# Fitting a nanobody to HesB

The target was the Fe-S cluster assembly protein HesB from Actinomadura, possibly a single domain of it, and the binder was a nanobody. Every structure and outcome described here was computed rather than measured.

Target sequence: MLTLTDDAVTAISAMIAKPELPPRSGLRIAPREDDPESFFLILTSDPAPDDHVIDENGARIFLEPRAAKALADKSLHVRADGGGAIAFTLT

Starting nanobody: QVQLVESGGGVVQPGRSLRLSCAASGSFRYSNAVGWYRQAPGKQRELVASIRNVGGRTNYADSVKGRFTISRDNSKNTMYLQMNSLKPEDTAVYYCYADAWELRRGGPSEEIYYWGQGTQVTVSS

Here is the predicted structure of the unmutated complex.
């Protein structure tokens, strides 16, 4: 199963807890069809029917099934630079 | 994946209005933001308006604030740009776009953009 670092849990939970967002919002990861080494990562209001759902202390991730398999041994990191820019990485 | 088709462009006189439409294959709710860029001849492509898919926050270029309004209808996978009080400087090809973060192994995420073909808007007497 994809794991989240502590920084990722903190950043993602804060991102999706904003009051203007739907209550079940999360980050969806799905494979890019034209580049199998790449994944889309988007904010969305609900998971797709077949998505794997990770919820760690309010950090919600929705994994398209192929992404769930491909990322099973990875960790998702989040860094926030000064000024609020957010970057995601996989290790 | 999202594919985008613009419509509603044309030739109008100054002070008139146009409404642009952007239809998507796929769902707008699977992109982070959607919106419009424009490119006039000899100039760089510039942001006109955007709306976040979740939360609905809008952003406008200073040159169009108060005149243009972006909206969307997720049930129809369609986004609109209402363009009022058009001026000759609004003449450009207008492109709708959708973005997402691209997540790769071994590097930071990057924004990736999907673009429509463009629709011409010409404001001329």
């Amino acid at each position: 199963m994809l794991t989240l670092t502590d920084d990722a849990v903190t950043a993602i939970s804060a991102m999706i807890a904003k009051p203007e967002l739907p209550p079940r919002s999360g980050l969806r990861i799905a494979p890019r069809e034209d580049d199998p080494e790449s994944f889309f990562l988007i904010l969305t209001s609900d998971p797709a029917p077949d998505d794997h759902v990770i919820d760690e202390n309010g950090a919600r991730i929705f994994l398209e099934p192929r992404a769930a398999k491909a990322l099973a041994d990875k960790s998702l990191h989040v860094r926030a630079d000064g000024g609020g820019a957010i970057a995601f990485t996989l290790t | 994946q999202v594919q985008l088709v613009e419509s509603g462009g044309g030739v109008v006189q100054p002070g008139r209005s146009l409404r642009l439409s952007c239809a998507a294959s796929g769902s707008f709710r699977y992109s982070n933001a959607v919106g419009w860029y424009r490119q006039a001849p000899g100039k760089q492509r510039e942001l006109v308006a955007s709306i976040r898919n979740v939360g609905g926050r809008t952003n406008y270029a200073d040159s169009v604030k108060g005149r243009f309004t972006i909206s969307r209808d997720n049930s129809k996978n369609t986004m609109y740009l209402q363009m009022n009080s058009l001026k000759p400087e609004d003449t450009a090809v207008y492109y709708c776009y959708a973005d997402a973060w691209e997540l790769r192994r071994g590097g930071p995420s990057e924004e990736i953009y999907y673009w429509g073909q463009g629709t011409q808007v010409t404001v001329s007497s």

Numbering runs sequentially along each chain, without an antibody scheme. Initially, CDR3 lay along the target's strands: binder W101, L103 and S109 made backbone hydrogen bonds with target L41, F39 and F88, respectively, and L103 nestled among hydrophobic side chains. CDR1 covered target I42, while CDR2 reached target E20, L21 and L43. Each variant was compared with the baseline, the best design up to that point.

## 1. Positions 32, 102 and 104

Swapping N to W at position 32, E to D at 102 and R to H at 104 weakened the modelled interaction. In CDR1, tryptophan lost asparagine's hydrogen bond to the target's L43 backbone. In CDR3, the salt bridge to target R32 survived, but the bridge to D35 and the hydrogen bonds to S38 disappeared. Any of these polar losses could have mattered.

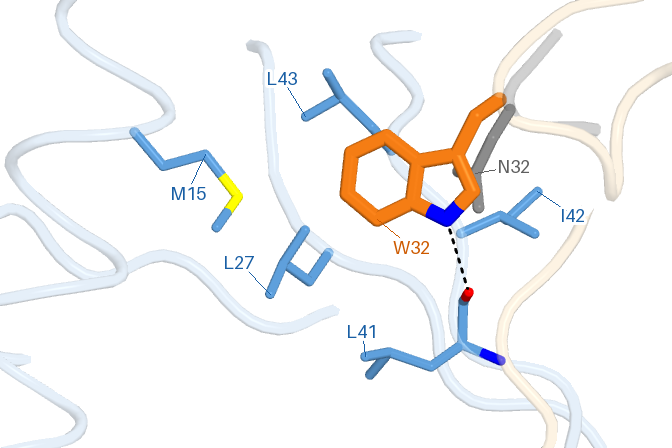
N to W at position 32 near target L41, I42 and L43, with the old side chain gray, the new one orange and target residues blue. In every panel, a dashed line is a polar contact in that particular model; the discussion ignores those that don't recur across predictions.

## 2. Positions 30 and 102

With Y to H at position 30 and E to L at 102, predicted affinity rose, and both swaps were kept. Histidine moved from tyrosine's partners, target R28 and I42, to F40. Leucine also settled against F40, giving up the salt bridge to target R32 but removing a negative charge near D35. Covering that aromatic ring may have been worth more than the polar contacts.

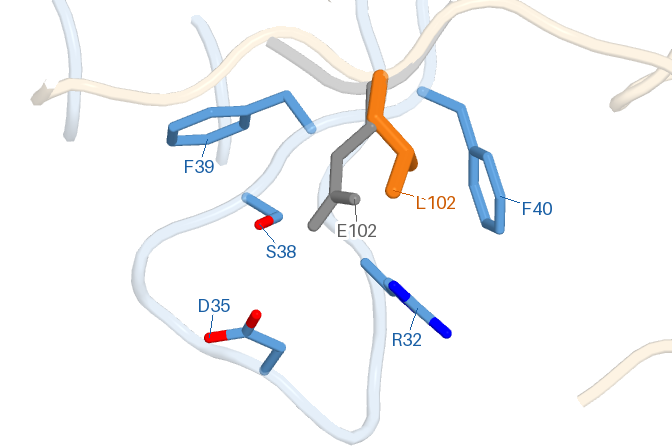
E to L at position 102, with target R32, D35, S38 and F40.

## 3. Positions 32, 103 and 104

N to R at position 32, L to F at 103 and R to S at 104 made predicted affinity fall sharply. The baseline had N32 bonded to the target's L43 backbone and L103 among target L41, F88 and L90. The variant could not be placed reliably, so its contacts offered no explanation.

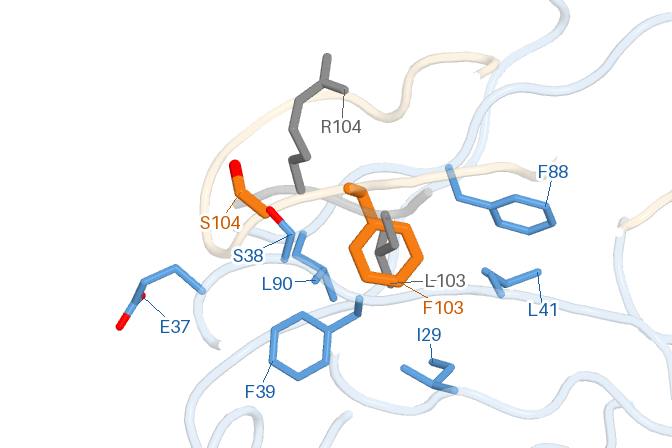
L to F at position 103 and R to S at 104, with target S38, F39, L41 and L90.

## 4. Positions 29, 32 and 109

The modelled interaction got weaker with R to S at position 29, N to R at 32 and S to D at 109. Serine removed a like charge near target R28, and aspartate preserved the bonds to target F88. Arginine, however, lost the hold on target I42 and L43, making position 32 a plausible culprit.

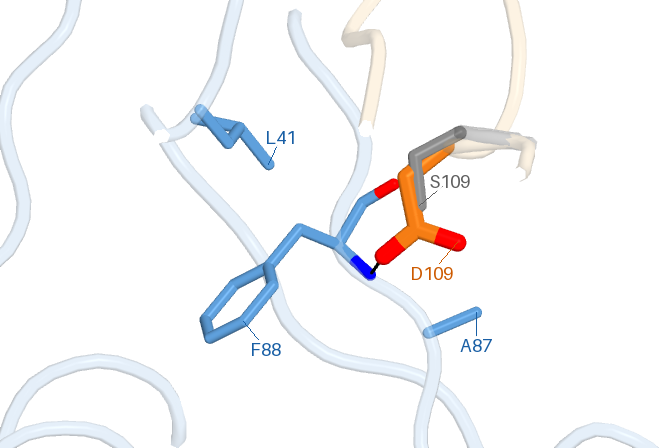
S to D at position 109, with target A87 and F88.

## 5. Positions 101 and 114

W to V at position 101 and Y to I at 114 left predicted affinity about level, and the baseline stayed. Valine kept the backbone bond to target L41 but no longer reached F88, while isoleucine lost target F40. New contacts, including binder A100 against F40, may have compensated.

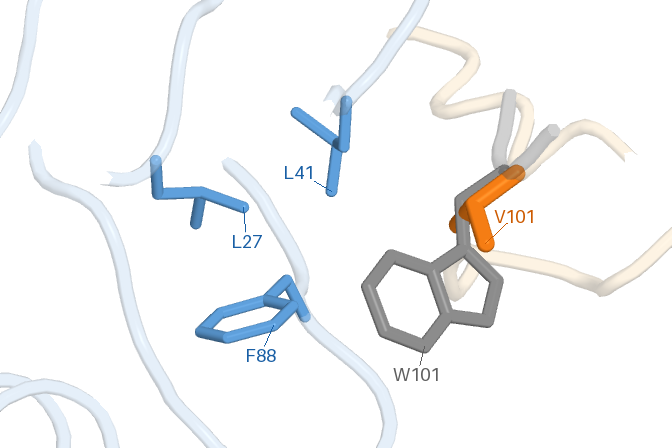
W to V at position 101, with target L27, L41 and F88.

## 6. Position 112

A lone swap, I to Y at position 112 in CDR3, made the modelled interaction much stronger and was carried forward. Isoleucine had rested against target F40. Tyrosine kept that contact, lay against target R32 and hydrogen-bonded to it. A ring with a polar tip seemed well suited to neighbouring aromatic and charged side chains.

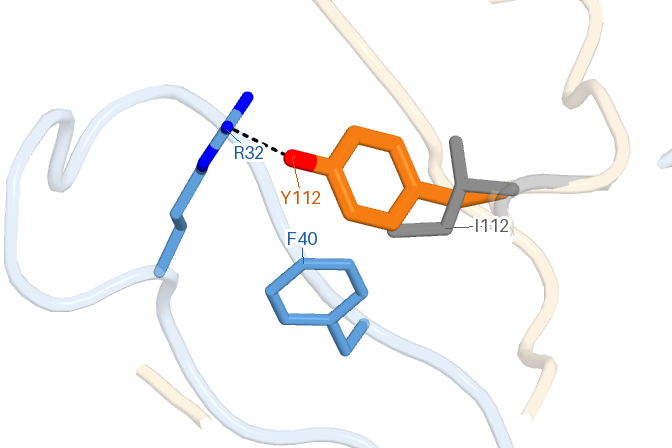
I to Y at position 112, with target R32 and F40.

## 7. Position 101

Predicted affinity fell after W to L at position 101. Leucine retained target L41 and F88 but lost L27. Tryptophan's reach probably helped in this baseline, although valine had been tolerated earlier, alongside another swap and before W101 had gained that contact.

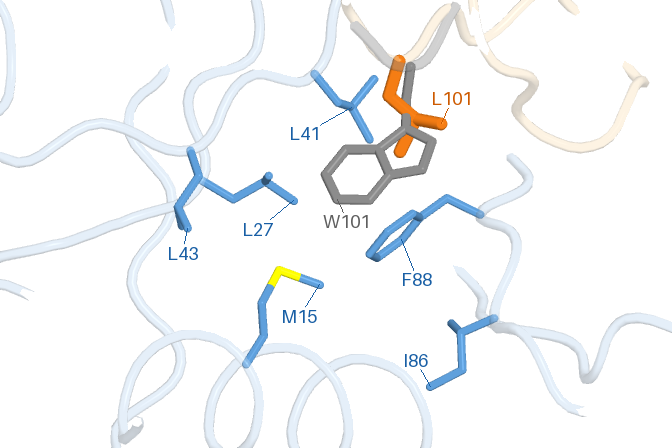
W to L at position 101, with target L27, L41 and F88.

## 8. Positions 101, 104 and 113

Combining W to L at position 101, R to K at 104 and Y to D at 113 greatly weakened the modelled interaction. Leucine again missed target L27, lysine only grazed the target, and neither residue at 113 engaged it. Binder Y112 lost its bond to target R32 and its contact with F40, perhaps disturbed by the adjacent aspartate.

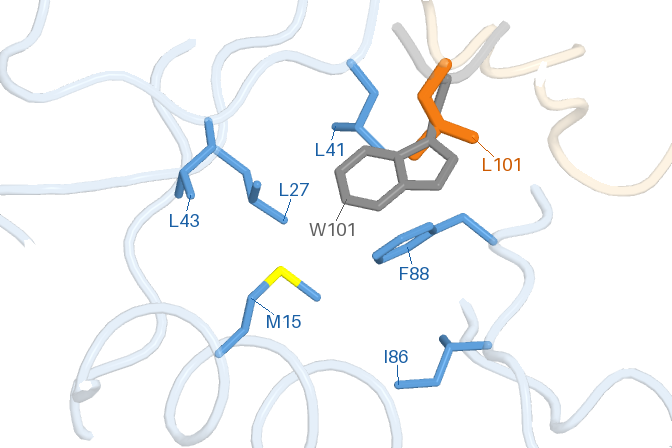
W to L at position 101, with target M15, L27, L41 and F88.

## 9. Positions 56, 57 and 100

G to D at position 56, R to I at 57 and A to V at 100 raised predicted affinity, and all three joined the baseline. Position 56 stayed clear of the target. Isoleucine rested against target E20, which arginine had only brushed, and binder R52 formed a salt bridge to it. Valine made firmer contact with target F40 than alanine had. Closer packing may explain the gain, which came despite Y112 losing its bond to target R32.

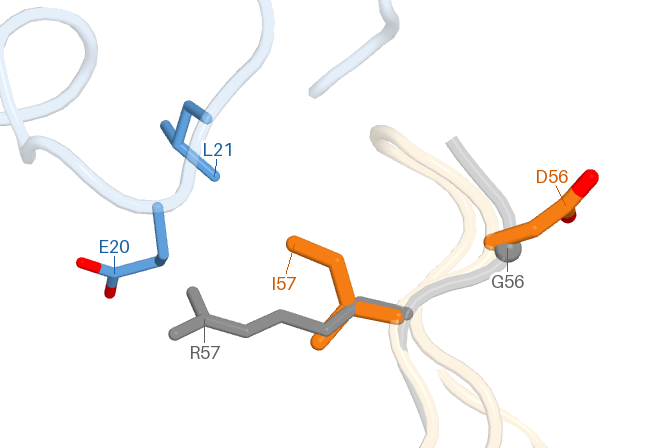
R to I at position 57 and G to D at 56 near target E20 and L21, with the old binder superposed on the new pose.

## 10. Positions 54, 104 and 107

V to I at position 54, R to L at 104 and G to F at 107 lowered predicted affinity. Isoleucine added target P22 to valine's contacts, while the other new side chains made only glancing contact. Binder R105 lost target F39, but the contacts gave no clear cause.

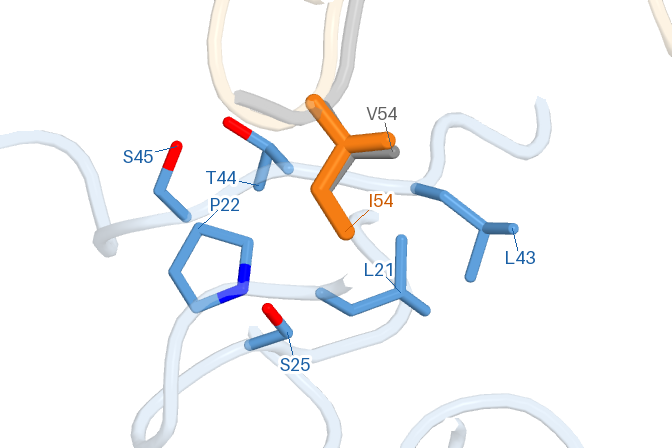
V to I at position 54, with target L21, P22, L43 and T44.

## 11. Positions 100, 102 and 103

The modelled interaction became far weaker with V to R at position 100, L to Q at 102 and L to F at 103. Both polar replacements gave up close contact with target F40. Phenylalanine kept the backbone bond to target F39 and reached I29 and L71, but lost F88. Uncovering F40 was a likely cost, though no swap was isolated.

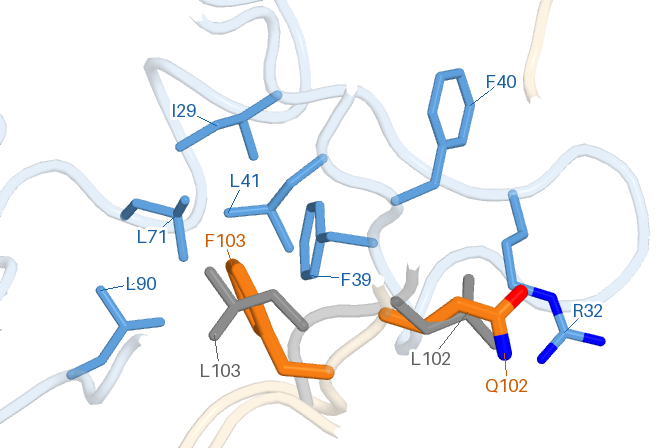
L to F at position 103 and L to Q at 102, with target F39, F40, L41 and L90.

## 12. Positions 34, 52 and 104

V to I at position 34, R to L at 52 and R to K at 104 barely moved predicted affinity, and none was kept. Position 34 remained off the interface, and lysine leaned on target S38. Leucine gave up the salt bridge to target E20, suggesting that it was dispensable or offset by binder L103's added hydrophobic contacts.

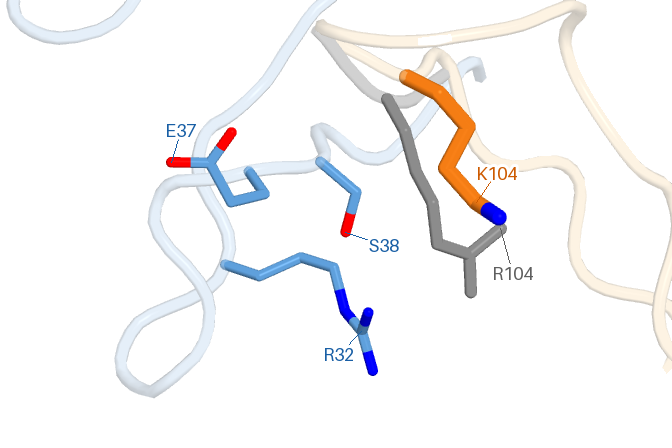
R to K at position 104, with target R32, E37 and S38.

## 13. Position 54

On its own, V to D at position 54 weakened the modelled interaction. Aspartate traded valine's contacts with target L21, L43 and T44 for hydrogen bonds to S45, and binder N32, R52 and N53 lost polar contacts. A charge appeared poorly suited to this largely nonpolar patch.

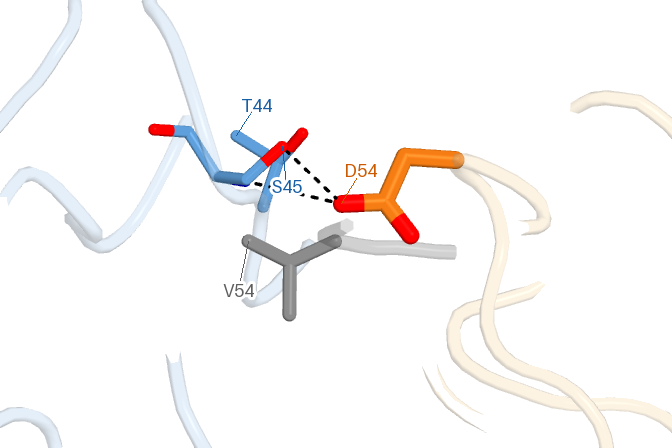
V to D at position 54 near target T44 and S45, with the old binder superposed on the new pose.

## 14. Positions 30, 57 and 102

Restoring starting residues, H to Y at position 30, I to R at 57 and L to E at 102, lowered predicted affinity. Tyrosine touched more of the target, arginine still met target E20, and glutamate regained its bridge to target R32. The cost may have lain elsewhere, as binder R52 and G55 lost their links to target E20 and S45.

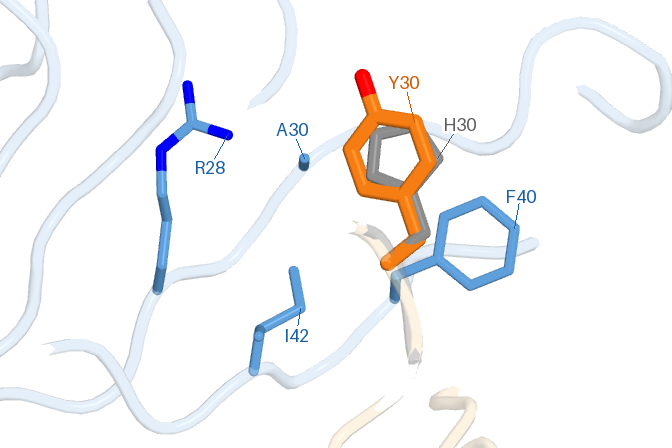
H to Y at position 30, with target A30, F40 and I42.

## 15. Positions 57 and 105

Predicted affinity dropped with I to N at position 57 and R to W at 105. Asparagine lost target E20. Tryptophan spread onto target L71, K74 and L90 but sacrificed arginine's salt bridge to E37. The added surface apparently did not repay the losses.

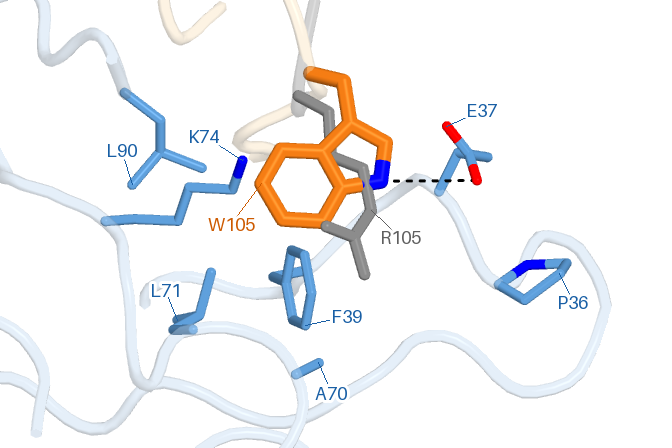
R to W at position 105, with target E37, F39, L71, K74 and L90.

## 16. Position 104

R to K at position 104 left the modelled interaction essentially unchanged, so arginine stayed. It had sat near the like charge of target R32, whereas lysine skimmed E37, S38 and L90. Neither seemed to contribute much.

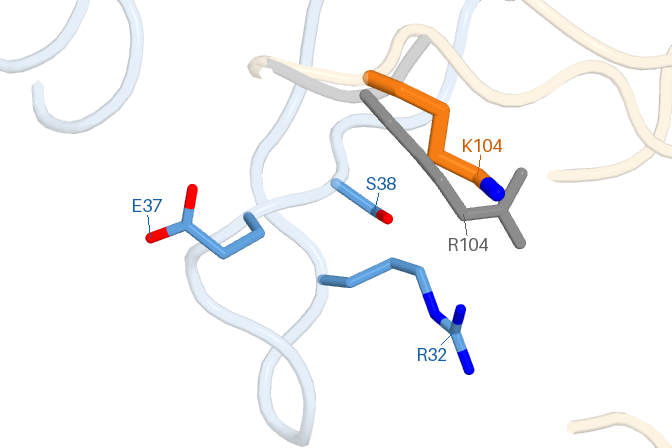
R to K at position 104, with target R32, E37 and S38.

## 17. Positions 52, 54 and 108

R to Y at position 52, V to R at 54 and P to R at 108 brought a steep fall in predicted affinity. The new CDR2 side chains lost the target altogether, and position 108 left target R79. As with aspartate, a charge at 54 may have dislodged the loop from its nonpolar patch.

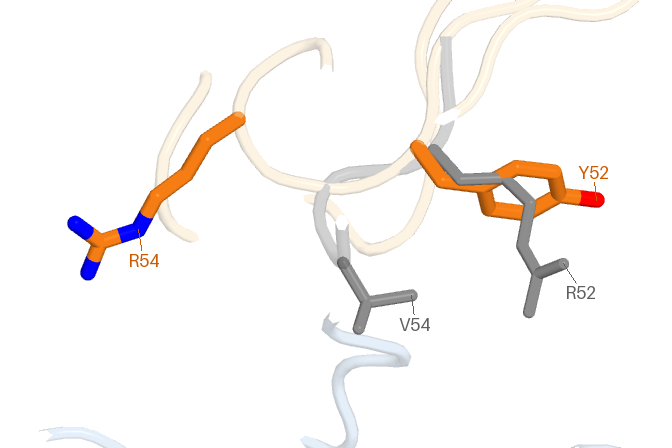
V to R at position 54 and R to Y at 52, with the old binder superposed on the new pose and no target residue close enough to draw.

## 18. Position 53

After N to H at position 53, predicted affinity held about steady, and the swap was not adopted. Histidine exchanged a hydrogen bond to the target's L43 backbone for one to T44 and touched I42, apparently an even trade.

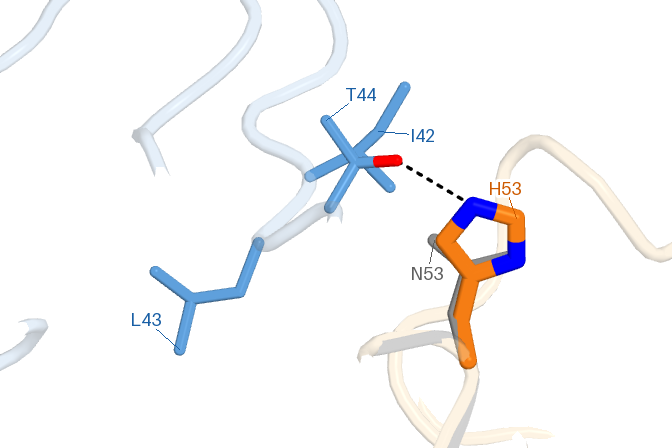
N to H at position 53, with target I42, L43 and T44.

## What the predictions favor

The best design was variant 9, with a confidently modelled interface and far higher predicted affinity than the start. It carried H30, D56, I57, V100, L102 and Y112.

Final nanobody: QVQLVESGGGVVQPGRSLRLSCAASGSFRHSNAVGWYRQAPGKQRELVASIRNVGDITNYADSVKGRFTISRDNSKNTMYLQMNSLKPEDTAVYYCYADVWLLRRGGPSEEYYYWGQGTQVTVSS

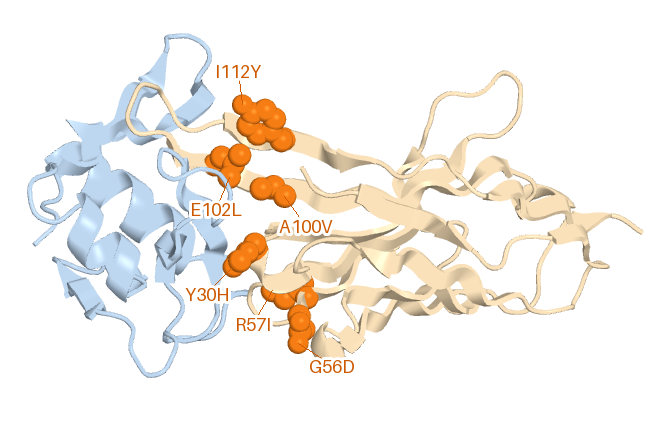
The final complex, with the target pale blue, the binder pale orange and side chains changed from the start as orange spheres.

The predictions favored a CDR3 held to the target's strands by backbone bonds from positions 101, 103 and 109, with tryptophan at 101 and leucine at 103 against target L41 and F88. Around target F40, they favored histidine at 30 and aliphatic side chains at 100 and 102, although these arrived in combinations. Tyrosine at 112 gave the clearest single gain, yet it was not among the final model's steady contacts.

Elsewhere, the models preferred asparagine at 32 for bonding to the target backbone, valine at 54 against target L21 and L43, isoleucine at 57 beside target E20 and arginine at 105 opposite target E37. Positions 53 and 104 accepted conservative swaps. The clearest things to avoid were a charge at 54 and leucine at 101. Bulky residues at 32, phenylalanine at 103 and polar replacements at 100 and 102 also looked unfavorable, though only in combined swaps.